The target was a DUF1858 domain-containing protein.

Target sequence: MKITKDMTLGEVMEKYPETVYVFMKHGLRCFGCFIAMMETIEQGAKAHGIDLESLLKELNEVVEGKK

Starting minibinder sequence: SEEGEEVDEEEVEEVEEILEEVKEEMEKGEISEEVILKLAKIAAKAMLFAMKNPKLAKRVIKRIKKLIKKYDNEELDLIAEFLDDIEKEIDAAS

All structures and binding outcomes described here were computed, not measured.

## Variant 1: K41H

The mutation K41H replaced a lysine on binder helix 2 that lay against target P17 and E18. Predicted binding was essentially unchanged, and the starting design remained the reference, the best design so far from which each variant was made. Histidine kept the contact with P17 but not E18, suggesting that the latter contributed little.

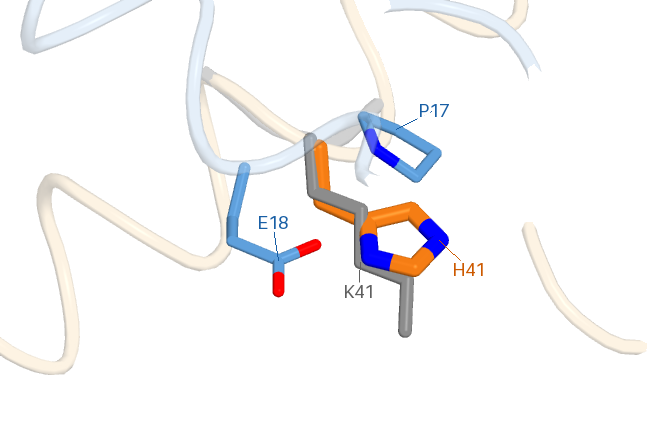
K41H beside target P17 and E18, with the old side chain in gray, the new one in orange and target residues in blue. These views use one predicted model apiece and draw its polar contacts as dashes; only those that persist from model to model count as bonds in the text.

## Variant 2: M47L, I79L, D85L

On helix 2, M47L replaced a methionine touching target M13, F31, G32 and M37. On helix 4, I79L altered a residue that grazed target M24, and D85L one that grazed R29 and G32. The variant ranked worse. Binder L79 and L85 met target M24 and R29, respectively, but L47 missed F31. Binder E81 also lost its salt bridge to target R29, and binder M51 left target M37. These losses may have outweighed the added packing.

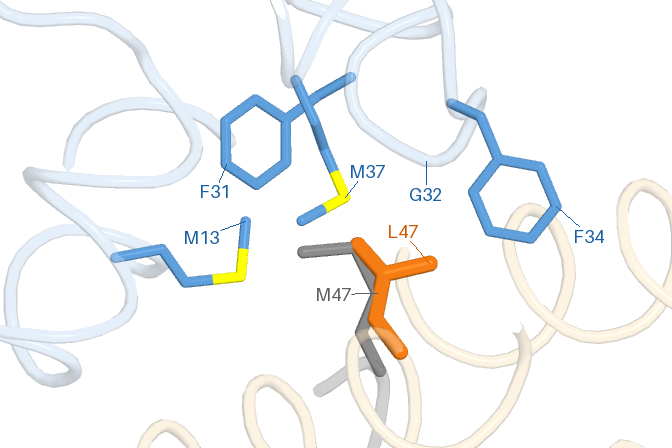
M47L with target M13, F31, G32, F34 and M37.

## Variant 3: M47R, L48F, I79L

M47R changed the same methionine, L48F replaced a leucine resting on target M13 and E14, and I79L recurred near target M24. Predicted binding was reduced. Binder F48 kept the leucine's partners and L79 reached M24. Binder R47 hydrogen-bonded to the target G32 backbone but gave up M13 and F31. A charge probably suited this nonpolar patch poorly, although its effect was not isolated.

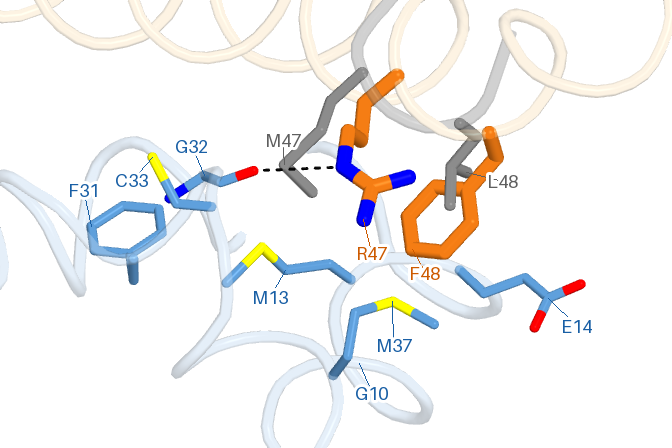
M47R and L48F near target M13, E14, G32 and M37.

## Variant 4: L37I, A44L, E75R

L37I and E75R altered binder residues touching target Y21, while A44L enlarged a helix 2 alanine set against target P17 and V20. The result was a predicted loss. The complex could not be modelled reliably, so contacts offered no explanation. Crowding was one possibility, since leucine needs much more room than alanine.

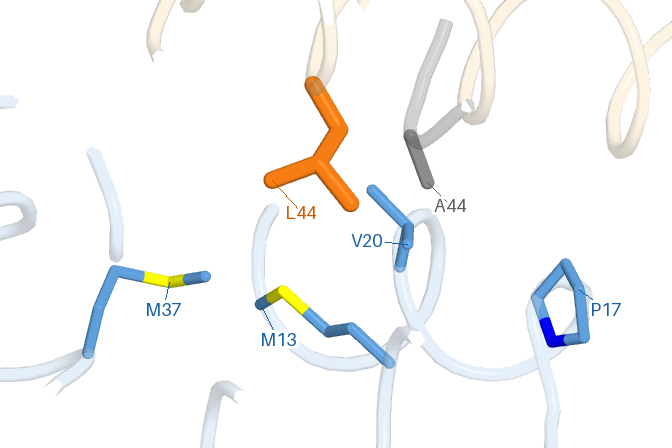
A44L with target M13, P17, V20 and M37.

## Variant 5: E81L, F82H, D85Q

On helix 4, E81L removed the salt-bridge partner of target R29, F82H replaced a ring seated on target V20, M24, F31 and G32, and D85Q changed a residue skimming R29 and G32. This variant ranked far worse. No dependable binding geometry emerged. Losing a charge pair while making a hydrophobic contact more polar was a plausible cause.

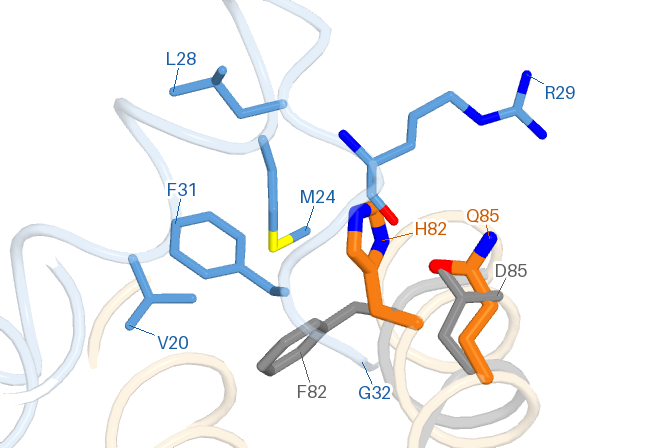
F82H and D85Q near target V20, M24, R29, F31 and G32.

## Variant 6: F82Q

F82Q alone exchanged the ring that contacted target V20, M24, F31 and G32 for a flexible amide. A large predicted loss followed, and the binder's placement became uncertain. This single mutation showed how much depended on position 82, probably because glutamine could not cover the nonpolar surface as phenylalanine had.

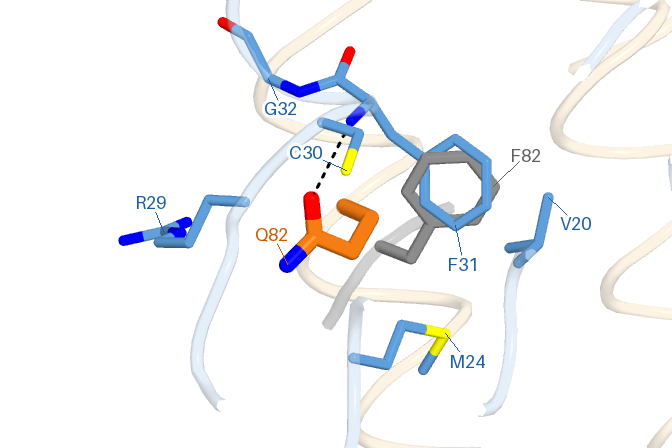
F82Q among target V20, M24, F31 and G32.

## Variant 7: L37Y, A44Q, L78F

Three binder side chains grew: L37Y against target Y21, A44Q against target P17 and V20, and L78F on helix 4, where leucine only brushed target M24 and K25. Predicted binding was sharply reduced. No trustworthy arrangement was available to inspect, but the added bulk may have kept the helices from settling onto the target.

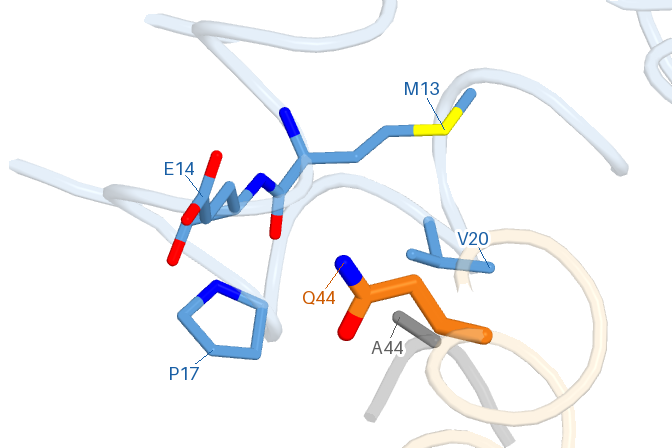
A44Q with target M13, E14, P17 and V20.

## Variant 8: D85N

D85N turned an aspartate in marginal contact with target R29 and G32 into a neutral amide of similar size. Predicted binding was improved, and the variant became the reference.

Binder N85 hydrogen-bonded to the backbone of target R29 and F31 and rested on G32. Elsewhere, binder L37 reached target V62, binder A40 met target E18, and binder L78 met target Y21. Unlike a charged aspartate, asparagine can donate side-chain hydrogen bonds as well as accept them, which likely suited this loop's exposed backbone. The leucine tried earlier had no such ability, and the longer glutamine could not be judged apart from its companion mutations.

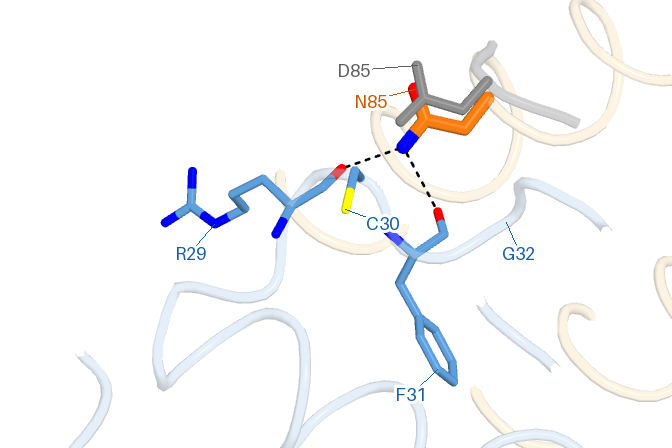
D85N beside target R29, C30, F31 and G32.

## Variant 9: A44Q, L78D, A93S

A44Q replaced an alanine now touching target M13, P17 and V20. It came with L78D, where leucine lay on target Y21, M24 and K25, and A93S, at the fringe of target F34. The combination ranked far worse and gave no reliable model of the complex. Crowding at binder position 44 or burial of a charge at 78 could each have contributed.

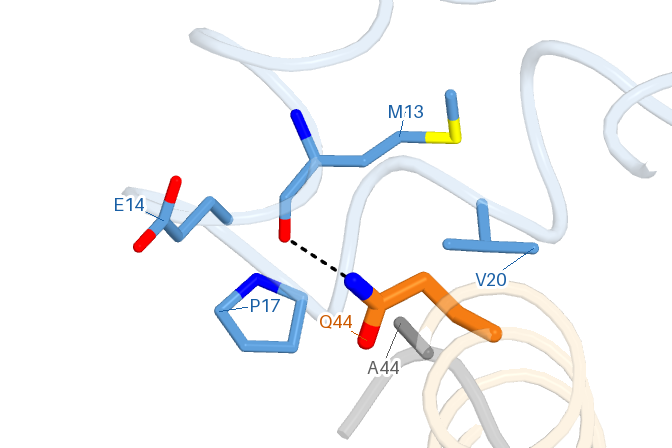
A44Q near target M13, E14, P17 and V20.

## Variant 10: M47F, I86T, E89N

M47F replaced the methionine, which now contacted target M13, G32, C33, F34 and M37. On helix 4, I86T changed a residue grazing G32, and E89N a glutamate that touched C33 and F34 and hydrogen-bonded to the F34 backbone. Together they brought a predicted gain, and all three were carried forward.

Binder F47 kept the methionine's partners, and T86 stayed peripheral. Binder N89 still touched target C33 and F34 but bonded to the backbone of G32. A rigid hydrophobic ring and a shorter, neutral amide may have fitted the loop better, though no single mutation could be credited.

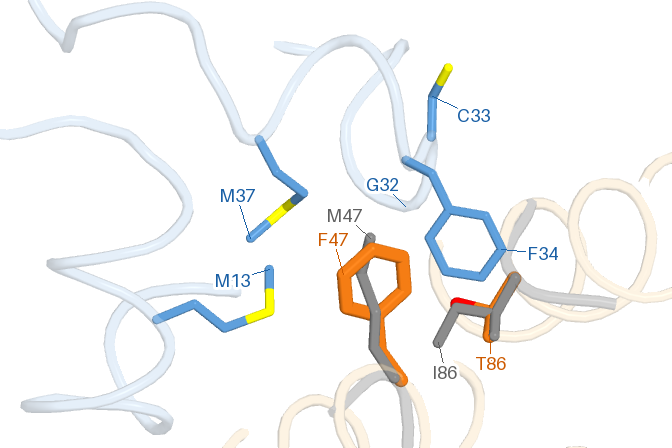
M47F and I86T with target M13, G32, C33, F34 and M37.

## Variant 11: A40P, L78F, N89E

A40P replaced an alanine against target E18 and Y21, L78F enlarged the leucine on target Y21, M24 and K25, and N89E removed the amide bonded to target G32. The predicted loss was large, with no well-defined placement of the binder. Proline was a likely culprit because it interrupts helical backbone hydrogen bonding, whereas glutamate at 89 had been accommodated before. L78F also remained suspect.

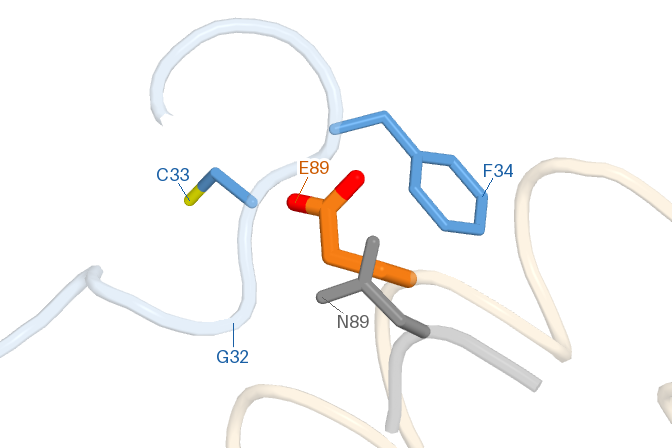
N89E beside target G32, C33 and F34.

## Variant 12: A40G, D72E, K88A

A40G removed the methyl group touching target E18 and Y21. D72E, in a binder loop, and K88A, on helix 4, changed residues without persistent target contacts. Predicted binding was about the same, and the reference was retained. Binder G40 only skimmed target P17 and V20, while E72 and A88 stayed unengaged. Binder I79 gained target Y21, perhaps offsetting packing lost at target V20 and F34.

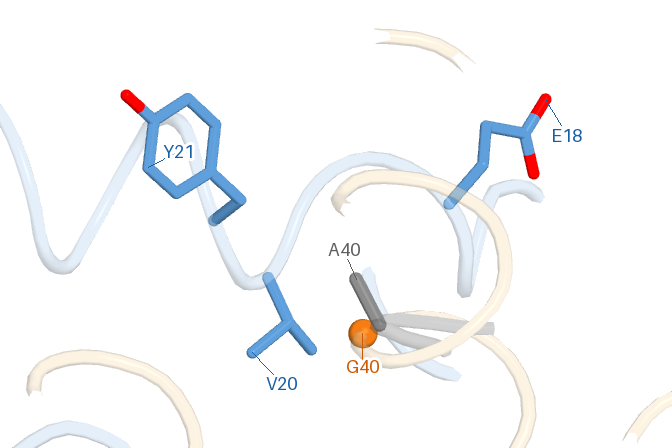
A40G with target E18, V20 and Y21.

## Variant 13: A44G

A44G trimmed away the side chain facing target M13, P17 and V20. The variant ranked level with the reference and was not kept. Glycine scarcely touched those residues, but neighboring binder K45 reached P17. Set beside the variants carrying leucine or glutamine, this suggested that smallness mattered more at position 44 than the methyl contact itself.

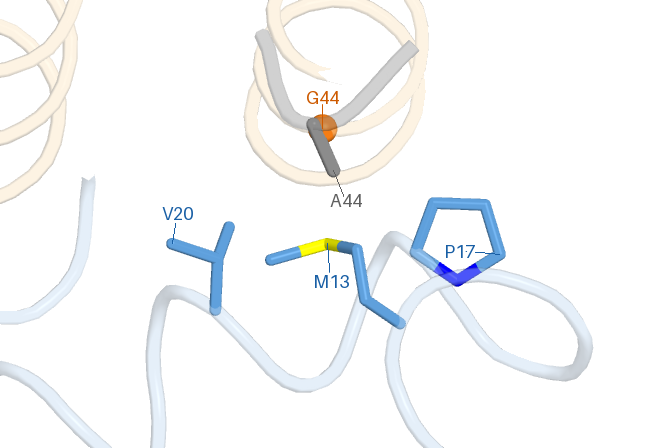
A44G facing target M13, P17 and V20.

## Variant 14: E81D

E81D shortened the glutamate that lay on target M24 and formed a salt bridge with target R29. Predicted binding was reduced. Aspartate hardly reached R29 and kept neither interaction, and binder F82 lost contact with target G32. Because the charge was preserved, side-chain length was the likely difference.

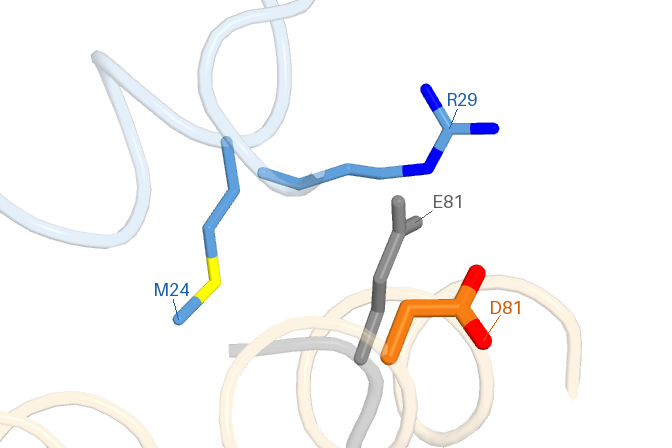
E81D with target M24 and R29.

## Variant 15: I36M

I36M exchanged a branched helix 2 residue on target Y21 for a more flexible one. There was no clear predicted gain or loss, so the reference stood. Methionine still touched Y21, while binder E75 and L78 lost that contact and binder A40 gained target V20. Either hydrophobic side chain appeared adequate here.

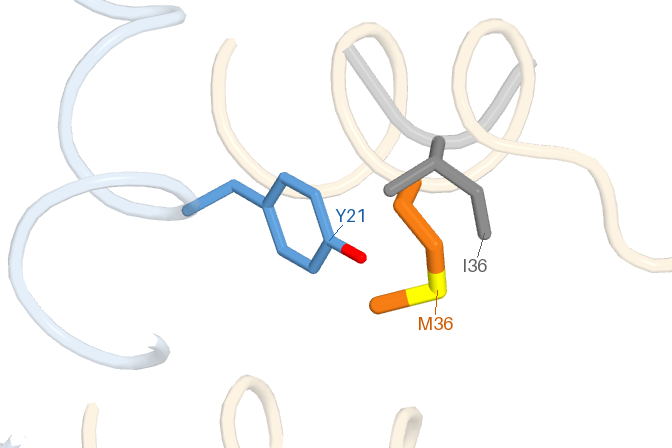
I36M beside target Y21.

## Variant 16: A40G

A40G was next made alone, again at the alanine against target E18 and Y21. Predicted binding was effectively unchanged, and the mutation was set aside. Glycine lay only loosely near target P17 and V20. Binder I79 and E81 gained packing against target Y21 and R29, respectively, while binder A44 lost V20, in what seemed an even trade.

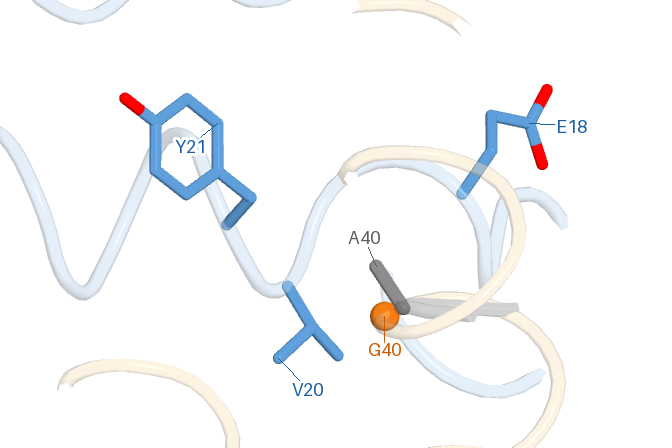
A40G near target E18, V20 and Y21.

## Variant 17: L37I, A40G, A44G

L37I altered the leucine touching target Y21 and V62. With it, A40G removed the methyl against target E18 and Y21, and A44G the one against target M13, P17 and V20. The variant ranked better and became the reference.

Binder I37 contacted target E18 and V62, and both glycines made only glancing contact. Binder E33 now lay on target Y21 and formed a salt bridge with K25, while binder K45 met target P17. Each glycine had been neutral alone, and L37I was never isolated. Together they may have flattened the face of helix 2 and let it settle so that other side chains could engage.

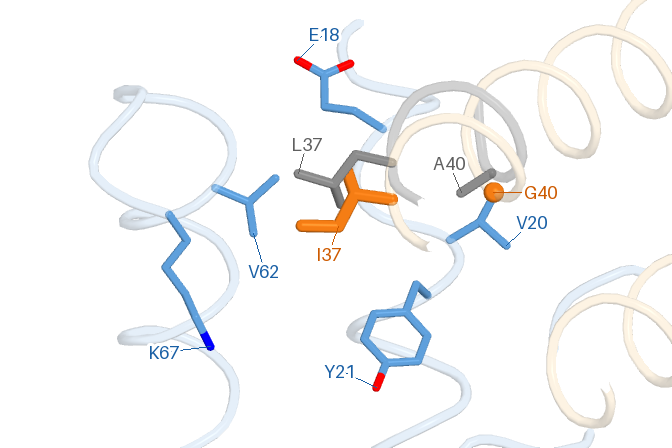
L37I and A40G with target E18, V20, Y21, V62 and K67.

## Variant 18: E33K, E75R, F82M

E33K reversed the charge of a glutamate that touched target Y21 and paired with target K25 and K67, though it also lay near the like-charged E58. E75R changed another neighbor of Y21, and F82M replaced the ring on target M13, V20, M24, F31 and G32. The outcome was a predicted loss. Binder K33 lacked the salt bridges, and binder M82 no longer reached M13 or G32. A new hydrogen bond from binder R75 to target Y21 apparently did not compensate.

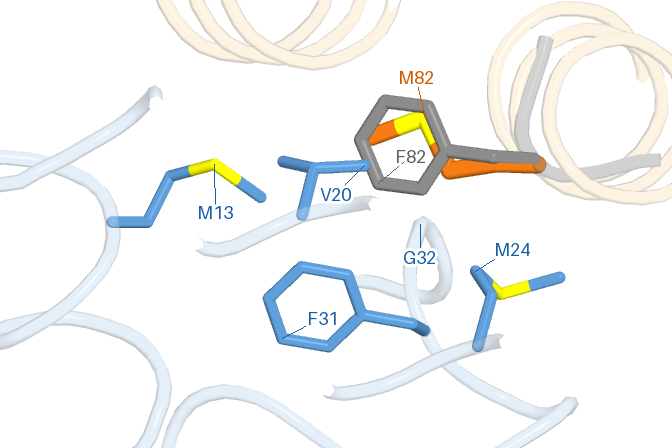
F82M among target M13, V20, M24, F31 and G32.

## The final design

Variant 17 was the best design overall, carrying L37I, A40G, A44G, M47F, D85N, I86T and E89N. It ranked far better than the start, and its interface was predicted with confidence.

Final sequence: SEEGEEVDEEEVEEVEEILEEVKEEMEKGEISEEVIIKLGKIAGKAFLFAMKNPKLAKRVIKRIKKLIKKYDNEELDLIAEFLDNTEKNIDAAS

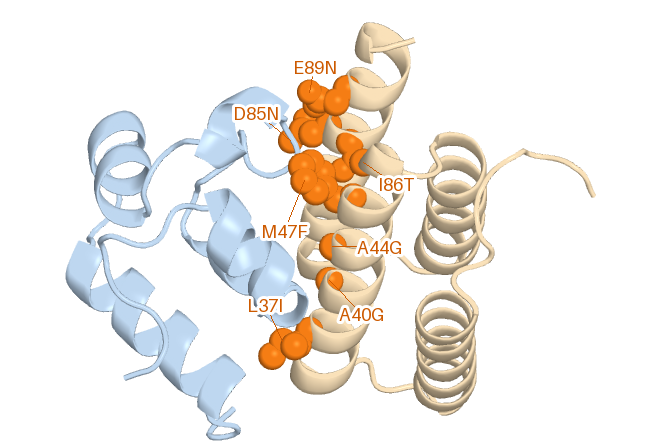
The final complex, with the target in pale blue, the binder in pale orange and side chains that differ from the start as orange spheres.

## What the predictions favored

On binder helix 4, the predictions favored phenylalanine at 82, covering the target's nonpolar surface around V20, M24 and F31. They also favored glutamate at 81, long enough to pair with target R29, and asparagine at 85, bonding to the backbone of the target loop. Asparagine at 89 extended that backbone recognition to target G32 and F34, while phenylalanine at 47 on helix 2 covered target M13 and M37, although these two were supported only as part of a combination.

Along helix 2, the preferred face was flat, with glycines at 40 and 44 accompanying isoleucine at 37. Hydrophobic binder residues at 36, 78 and 79 gathered around target Y21, and glutamate at 33 paired with target K25 and K67.

The clearest things to avoid were a polar replacement for the ring at binder position 82 and a shorter acid at 81. Variants with several mutations also argued, less directly, against bulk at 44, proline at 40, leucine or arginine at 47, aspartate or phenylalanine at 78, and a positive charge at 33.